The starting design is a nanobody against a CopC domain-containing protein from Brevundimonas. It sits across a set of target strands and a neighboring loop, using its framework as well as its CDRs. All structures and binding changes described here are computed predictions, and none has been checked by measurement.

Target sequence: MIRFMPIAVASALALSASPVLSHARLVSATPASGAVVSAPRTISLTFSERFAAPFSNVEVEDGRGRAIALTKTVSEDGKTLGGSFAAPLSAGTYRVTWAIAAADGHRMTGNYSFTVR

Starting nanobody: QVQLVESGGGLVQPGGSLRLSCVASGFTSDDYVSNWFRQAPGKEREFVAGVLWSPGNTYYADSVKGRFTVSRDDAKNTVYLQMNSLKPEDTGVYYCKRIDIFTFTRLWGQGTQVTVSS

Co-folded model of the target and the binder:
Amino acid sequence: MIRFMPIAVASALALSASPVLSHARLVSATPASGAVVSAPRTISLTFSERFAAPFSNVEVEDGRGRAIALTKTVSEDGKTLGGSFAAPLSAGTYRVTWAIAAADGHRMTGNYSFTVR
Amino acid sequence: QVQLVESGGGLVQPGGSLRLSCVASGFTSDDYVSNWFRQAPGKEREFVAGVLWSPGNTYYADSVKGRFTVSRDDAKNTVYLQMNSLKPEDTGVYYCKRIDIFTFTRLWGQGTQVTVSS
């Protein structure tokens, strides 16, 4: 008696699981978003996870959209992107644009402002 | 090289709407932040609105929140500024600016005139 074996074609289902991606996010900044400060000489941005320094950056612009020169630094733990200005910032509104690359290659950007009196 | 060209400005009555476009020509990456600025006669240029690449969050000056919407169409290398409920104080030359987040190269457009008047 010949038996027919059922042919089960397994679809590629084990590889369909969505990866769980950790969103790098800005945890704190100095000056903070929306802060009013006097004559800051530095900026510091701390992120929720380590970032790849060569593919990460920060820019500060004045109210006219002109870039402010910044000597950039990265903390030893790889979570804080900072910098120093050549001179204390003059009065006005400043916009910070940041971009980081997480260890898994995902790139994130953010934007906020602070005011100097 | 890459150039930004604004269009869609014109004369419009108070309460009216306009949509500005900022088209990039030449090679560009999708990895950019785009900001709109405006300059009224006799005033300094000021920030209006912007859009991030990732996540695609938008942000606005307080004076335009709820009336203006910025968006981007990466397939067309275009950023839009939808301006609704226009007021005479929105009159000015509108400029787009782009920051490539990879190289941090900065580009400015030439500007487009928006006039809100009866």

Numbering runs sequentially along each chain and follows no antibody scheme. The binder's framework residues Phe37, Glu44, Arg45 and Trp108 meet the target loop at Arg64 and Gly65. CDR3 lies over the strands, with Lys97 and Arg106 forming salt bridges to target Glu61 and Glu59, and Ile101, Phe102 and Phe104 packing nearby. CDR1 reaches target Arg107 through Asp31, while CDR2 covers the target from Thr109 to Asn111.

Each candidate carries mutations in the binder and is compared with the reference, the best design up to that point. The starting design is the first reference.

Mutating Phe102 to Pro and Phe104 to Glu gives a candidate that ranks worse. In the reference, these CDR3 rings rest on target Phe55 and on the strand from Asn57 to Glu59. The candidate cannot be placed reliably, so its contacts are unknown. Plausibly it suffers from losing aromatic surface and from bringing an acid toward target Glu59.

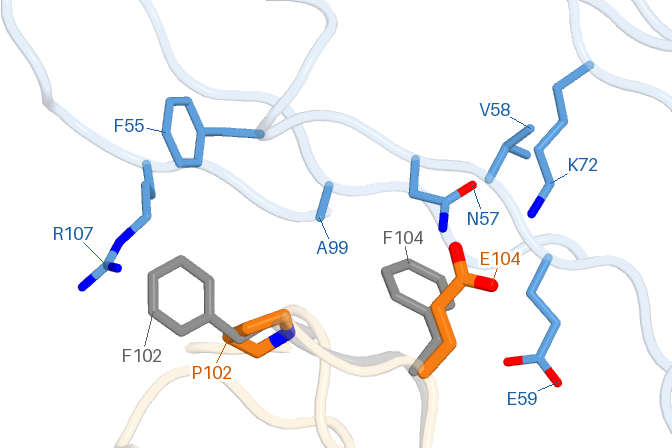
Phe102 to Pro and Phe104 to Glu are laid onto the earlier design's pose near target Phe55 and Asn57 to Glu59, with old side chains gray, new ones orange and target residues blue. Throughout, dashed lines are the polar contacts of just the one model drawn; the discussion ignores those that don't recur across predictions.

With Asp31 to Glu and Ile99 to Lys, the design ranks far better. Binder position 31 keeps its salt bridge to target Arg107. The bigger change is in CDR3, where Ile99 only grazed target Glu61 but Lys99 lies against Glu59 and forms salt bridges with both glutamates. Putting a positive charge on this acidic patch is the likely source of the gain, though the lysine is not tested alone. This candidate becomes the reference.

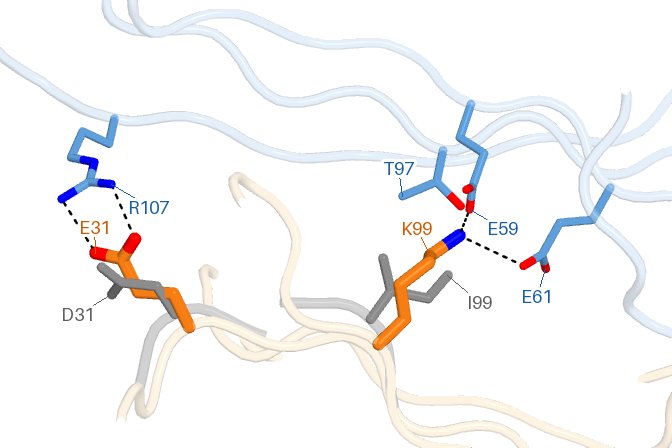
Ile99 to Lys and Asp31 to Glu are shown with target Glu59, Glu61, Thr97 and Arg107.

Ser54 to Gly together with Phe102 to Trp ranks better. In CDR2, the glycine gives up a backbone hydrogen bond to target Thr109. The tryptophan keeps the phenylalanine's packing on target Phe55, Ala99 and Arg107, extends it to Ile100, and adds a backbone hydrogen bond with Asn57. The larger ring seems to cover this surface more fully, perhaps outweighing the lost bond. Both mutations carry forward.

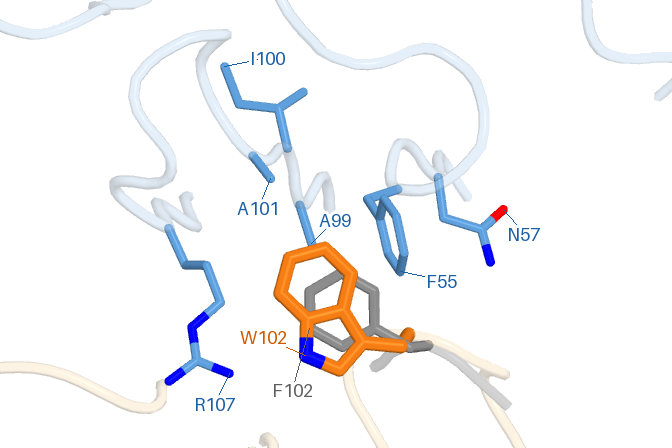
Phe102 to Trp is shown among target Phe55, Asn57, Ala99, Ile100 and Arg107.

A candidate with Tyr59 to Lys and Lys99 to Ser ranks far worse. Binder Tyr59 had packed on target Arg95 and Asn111 and hydrogen-bonded to the latter, while Lys99 had paired with the target's glutamates. No dependable pose emerges. Serine cannot supply the lysine's charge or reach, and the new Lys59 may be repelled by target Arg95.

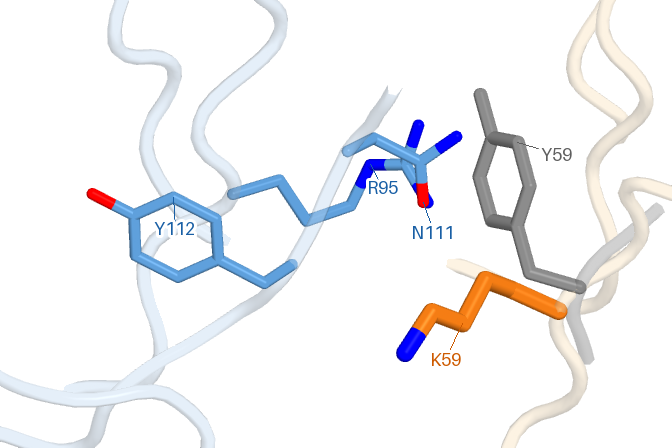
Tyr59 to Lys is shown with target Arg95, Asn111 and Tyr112.

Changing Lys97 to Asn and Phe104 to His ranks far worse. Binder Lys97 had a salt bridge to target Glu61 and a hydrogen bond to the Gly65 backbone, whereas the shorter, neutral asparagine makes no lasting contact. His104 hydrogen-bonds to target Asn57 and Glu59 and still packs on them, but loses Val58. These polar contacts, and some extra packing by binder Lys99 and Ile101, apparently do not cover the losses.

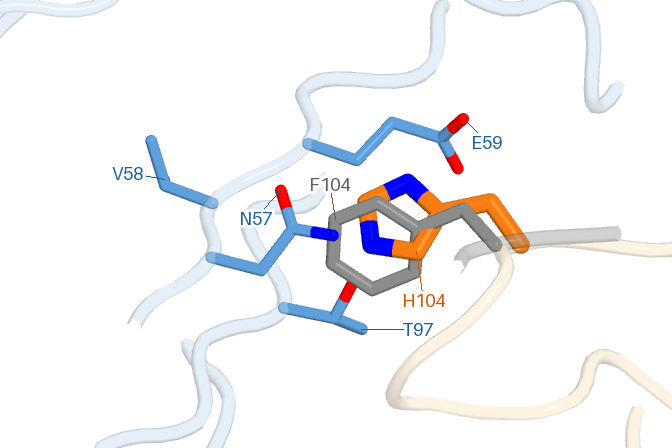
Phe104 to His is shown beside target Asn57, Val58, Glu59 and Thr97.

The pairing of Val33 to Pro with Phe104 to Ile ranks far worse. Val33, in CDR1, had only brushed target Thr97, while Phe104 had covered Asn57 to Glu59. The pose is too uncertain to show new contacts. Proline may distort the binder's backbone, and branched isoleucine may be a poor substitute for a flat ring.

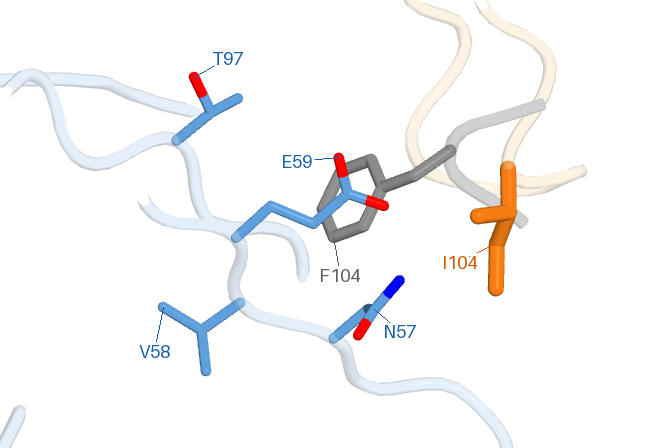
Phe104 to Ile is shown with target Asn57, Val58, Glu59 and Thr97.

Reverting Lys99 to Ile and Trp102 to Phe ranks far worse. The salt bridges from binder position 99 disappear, Phe102 makes only glancing contact with target Arg107, and neighboring Phe104 slips off Val58 and Glu59. Some contacts with target Thr97 and Thr109 appear elsewhere. The result supports the value of the lysine and tryptophan as a pair, without dividing the credit between them.

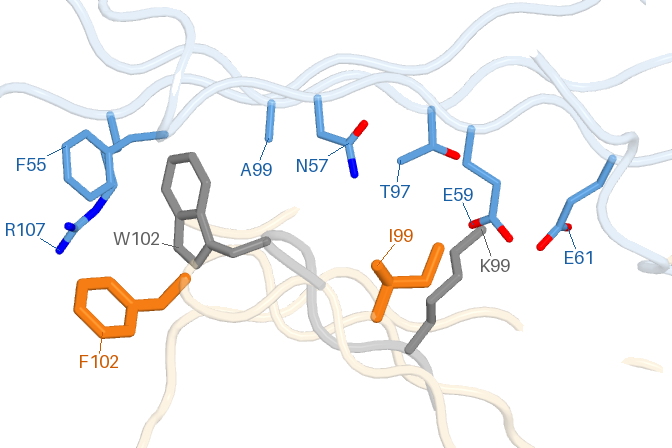
Trp102 to Phe and Lys99 to Ile are shown with target Phe55, Asn57, Glu59, Glu61 and Arg107.

When Tyr59 goes to Glu and Lys99 to Thr, the candidate ranks far worse. The binder's new glutamate still packs on target Arg95, without a salt bridge, and trades the Asn111 contacts for a hydrogen bond to Ser113. Thr99 scarcely reaches the target's glutamates, and binder Trp102 loses its backbone bond to Asn57. Leaving the acidic patch without Lys99 is again a likely cost.

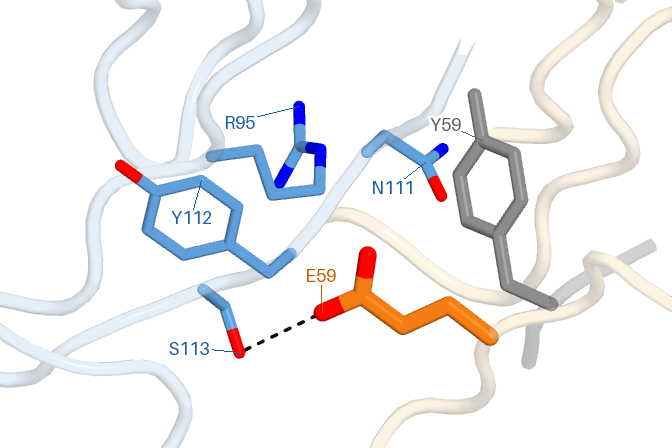
Tyr59 to Glu is shown near target Arg95, Asn111 and Ser113.

Glu31 to Asp with Ile101 to Val ranks better. The restored aspartate keeps the salt bridge to target Arg107 and also packs on Thr109. Val101 touches target Thr97 as well as Ala99, and binder Lys99 gains a hydrogen bond to Thr97. The shorter side chains may let the loops settle closer, although packing on target Phe55, Arg95 and Asn111 is reduced elsewhere. The reference now includes both mutations.

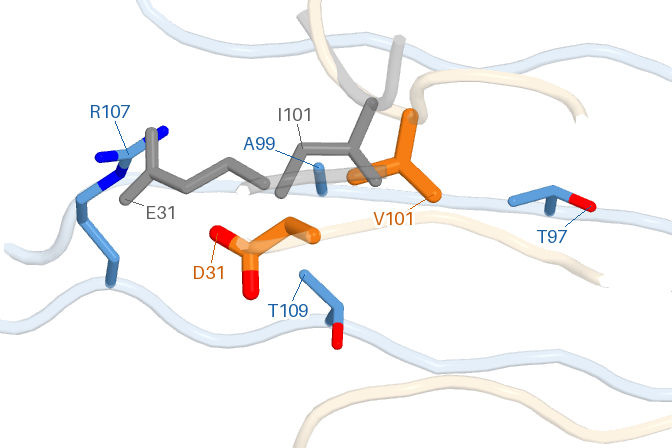
Ile101 to Val and Glu31 to Asp are shown with target Thr97, Ala99, Arg107 and Thr109.

Substituting Asp31 to Gln and Val101 to Ser produces a design that ranks far worse. Neutral Gln31 cannot form the salt bridge and only skims target Arg107. Ser101 loses the valine's packing on target Thr97 and Ala99, probably because it offers too little nonpolar surface. New packing by binder Trp53, Trp102 and Phe104 does not rescue the candidate.

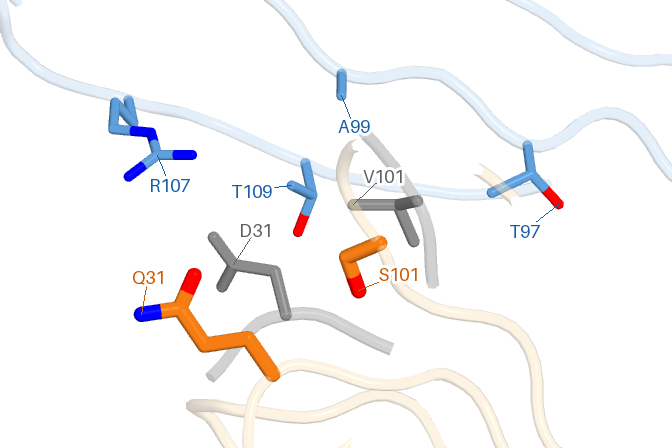
Val101 to Ser and Asp31 to Gln are shown with target Thr97, Ala99, Arg107 and Thr109.

The CDR2 mutations Gly54 to Ser and Pro55 to Asn rank better together. Ser54 hydrogen-bonds to target Thr109, where glycine had no stable contact. Pro55 had hardly touched that threonine, and Asn55 stays clear of the target, so any effect it has is probably through loop shape. Binder Asp31 and Trp102 also engage Thr109, while Asp31 loses its Arg107 salt bridge and Val101 leaves Ala99. Closer engagement of Thr109 may explain the gain, and this candidate takes over as the reference.

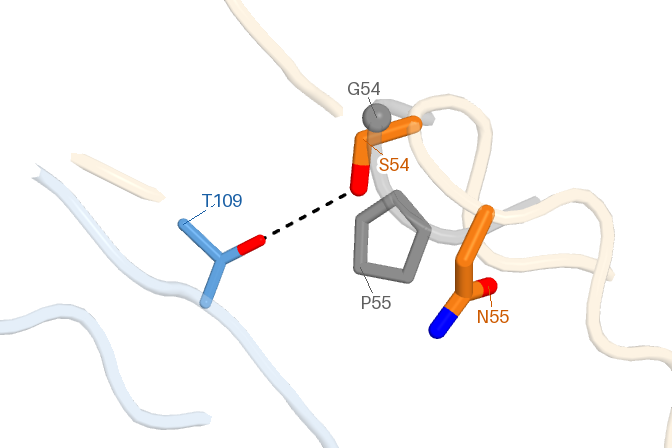
Gly54 to Ser and Pro55 to Asn are shown next to target Thr109.

Val33 to Leu plus Phe104 to Val ranks worse. The longer Leu33 packs on target Asn111, but binder Tyr59 loses its hydrogen bond to that residue and Asp31 loses its bond to Thr109. Val104 retains only target Glu59 from a footprint that also spanned Asn57, Val58 and Thr97. Valine appears too small to stand in for the ring.

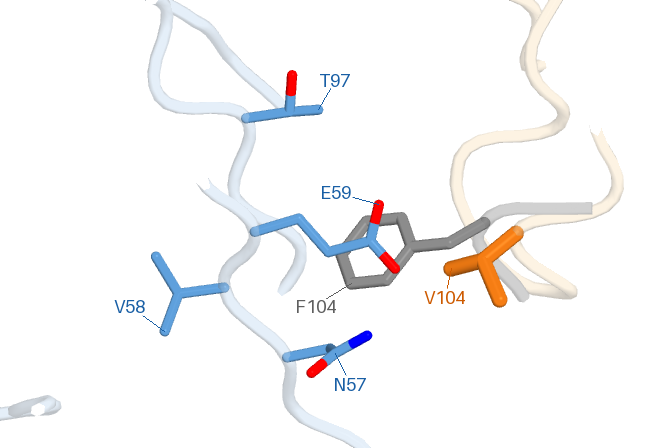
Phe104 to Val is shown against target Asn57, Val58, Glu59 and Thr97.

Introducing Asp30 to Pro and Leu52 to Tyr ranks far worse. In this reference, binder Asp30 supplies the salt bridge to target Arg107, and proline removes it. Tyr52 packs on target Thr97 and Asn111 in place of the leucine's contact with Gly110. The hydrogen bonds from binder Asp31 and Tyr59 also vanish, suggesting that the bulkier ring, the proline or both disturb the neighboring fit.

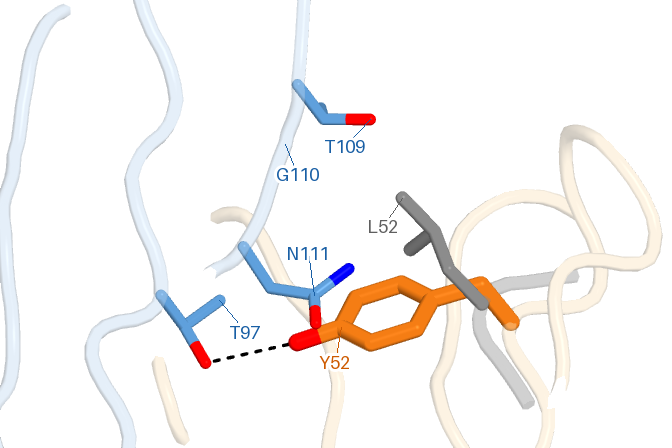
Leu52 to Tyr is shown with target Thr97, Thr109, Gly110 and Asn111.

The candidate carrying Asp31 to Arg and Ser54 to Val ranks worse. Both original side chains had hydrogen-bonded to target Thr109. Val54 can only pack against it, and Arg31 puts a positive charge close to target Arg107, which is expected to be unfavorable. Binder Leu52 and Trp102 also lose packing, although Phe47 regains target Arg95.

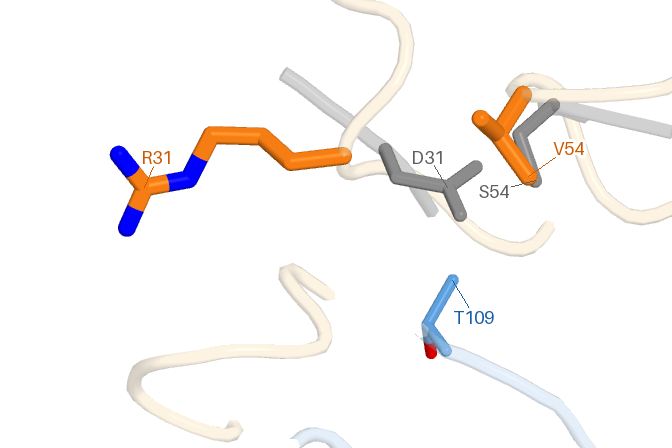
Ser54 to Val and Asp31 to Arg are shown near target Thr109.

With Tyr59 to Arg and Phe104 to Gln, the candidate ranks far worse. The tyrosine had rested on target Arg95 and Asn111, and the phenylalanine on Asn57 to Glu59 and Thr97. The modelling finds no convincing placement without them. Losing both rings, and setting an arginine opposite target Arg95, are plausible causes.

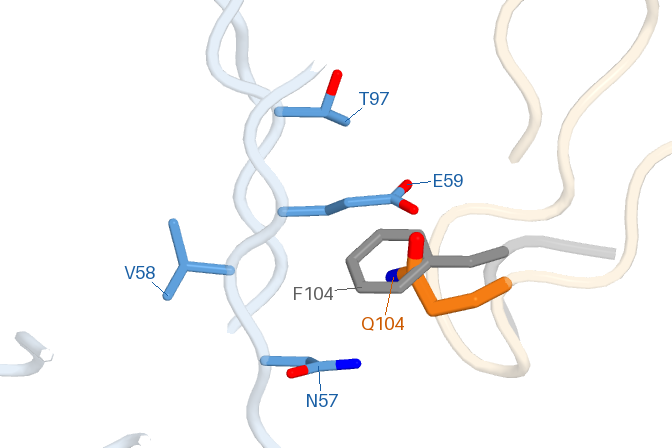
Phe104 to Gln is shown with target Asn57, Val58, Glu59 and Thr97.

Returning Val101 to Ile and Trp102 to Phe ranks worse. Ile101 packs on target Thr97 and Thr109 just as valine does. Phe102 keeps Ala99, Arg107 and Thr109 and gains a backbone hydrogen bond with Asn57, but no longer reaches Ile100. The smaller ring may matter, though such similar contacts do not fully explain the drop.

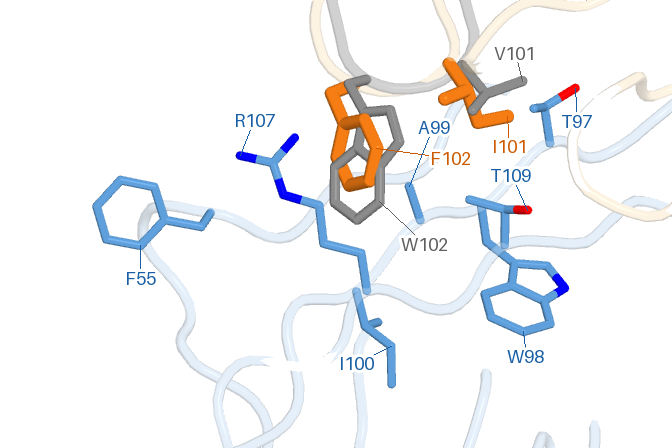
Trp102 to Phe and Val101 to Ile are shown with target Thr97, Ala99, Ile100, Arg107 and Thr109.

Asp31 to Ser combined with Phe104 to Tyr ranks worse. Ser31 does not maintain the hydrogen bond to target Thr109. Tyr104 still packs on target Asn57 and Glu59 and hydrogen-bonds to the Val58 backbone, but gives up packing on Val58 and Thr97. The added hydroxyl may shift the ring, although the loss of the aspartate could equally be responsible.

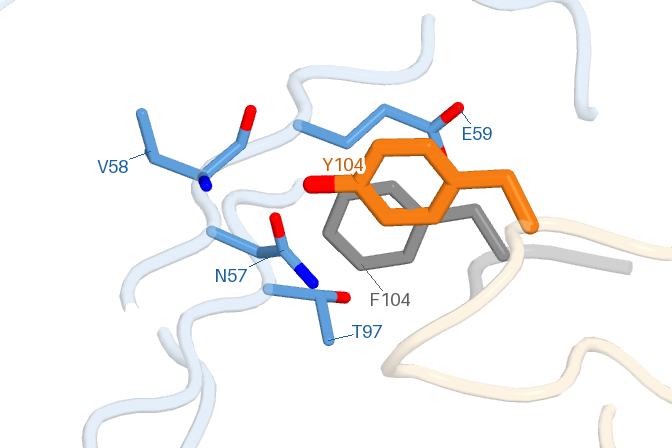
Phe104 to Tyr is shown beside target Asn57, Val58, Glu59 and Thr97.

Mutating Asp31 to Leu and Val33 to Leu in CDR1 gives a candidate that ranks worse. Leu31 cannot replace the hydrogen bond to target Thr109 and has little contact with Arg107. Leu33 packs on target Thr97, but binder Tyr59 again loses its bond to Asn111, and Trp102 shifts from Thr109 toward Phe55 and Ala101. The added nonpolar contact seems a poor exchange for these hydrogen bonds.

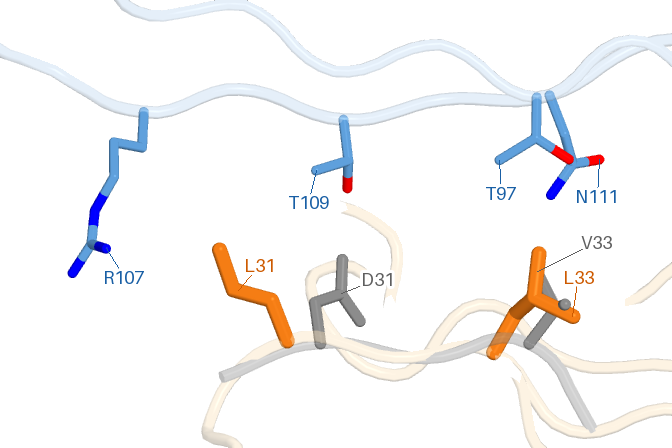
Val33 to Leu and Asp31 to Leu are shown with target Thr97, Arg107, Thr109 and Asn111.

A design with Val101 to Thr and Phe104 to Asn ranks far worse. Thr101 stays on target Thr97 but loses Thr109. Asn104 hydrogen-bonds to target Asn57 and packs on Glu59, leaving Val58 and Thr97 without the ring's cover. Both mutations make CDR3 more polar where nonpolar packing appears to be preferred.

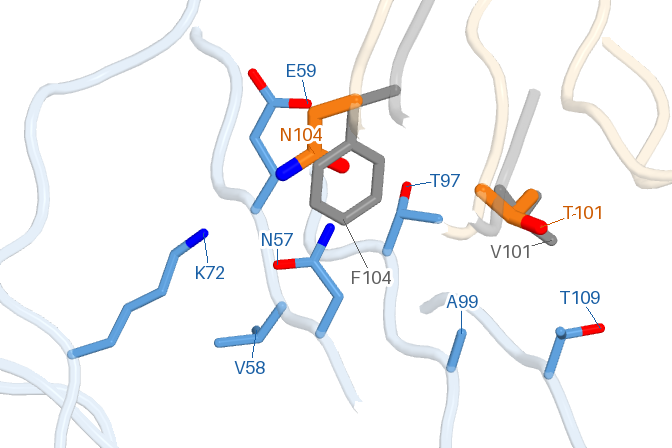
Phe104 to Asn and Val101 to Thr are shown with target Asn57, Val58, Glu59, Thr97 and Thr109.

The best design overall is the reference produced by Gly54 to Ser and Pro55 to Asn. It ranks far better than the start and has a confidently predicted interface. Its net mutations are Pro55 to Asn, Ile99 to Lys, Ile101 to Val and Phe102 to Trp, with Asp31 and Ser54 back as they began.

Final nanobody: QVQLVESGGGLVQPGGSLRLSCVASGFTSDDYVSNWFRQAPGKEREFVAGVLWSNGNTYYADSVKGRFTVSRDDAKNTVYLQMNSLKPEDTGVYYCKRKDVWTFTRLWGQGTQVTVSS

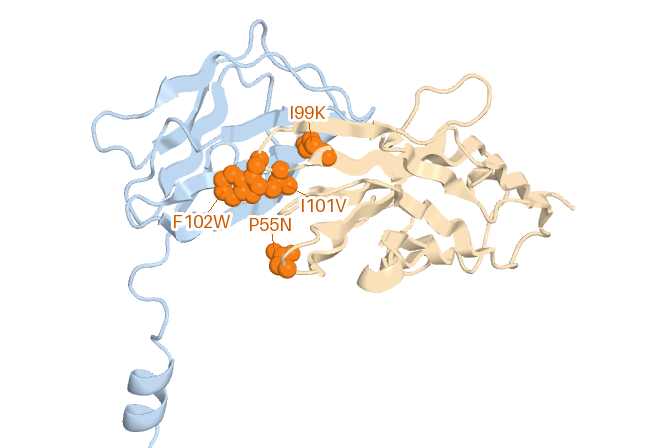
The whole final complex is shown with the target pale blue, the binder pale orange, and side chains that differ from the start as orange spheres.

Since the mutations come in pairs, preferences at single positions are inferences. The predictions favor long, positive side chains over target Glu59 and Glu61, supplied by binder Lys97, Lys99 and Arg106. Beside these they favor nonpolar CDR3 packing: Phe104 across target Asn57 to Glu59 and Thr97, the large ring of Trp102 over Ala99, Ile100 and Arg107, and a compact Val101 against Thr97 and Thr109.

Around target Arg107 and Thr109, the predictions favor acidic residues at binder positions 30 and 31 and a small hydrogen-bonding serine at 54, though glycine is tolerated there. Binder Tyr59 suits target Arg95 and Asn111, with Leu52 resting on Gly110. The framework contacts with the target loop from Gly63 to Gly65 remain part of the interface, but binder positions 37, 44, 45, 47 and 108 are never varied.

The predictions argue against removing either CDR3 lysine, placing positive charge opposite target Arg95 or Arg107, and making binder position 101 polar. Candidates with proline at binder position 30, 33 or 102, or with a larger side chain at 33 or 52, also rank worse. So does every candidate that replaces Phe104, even when the replacement adds a hydrogen bond.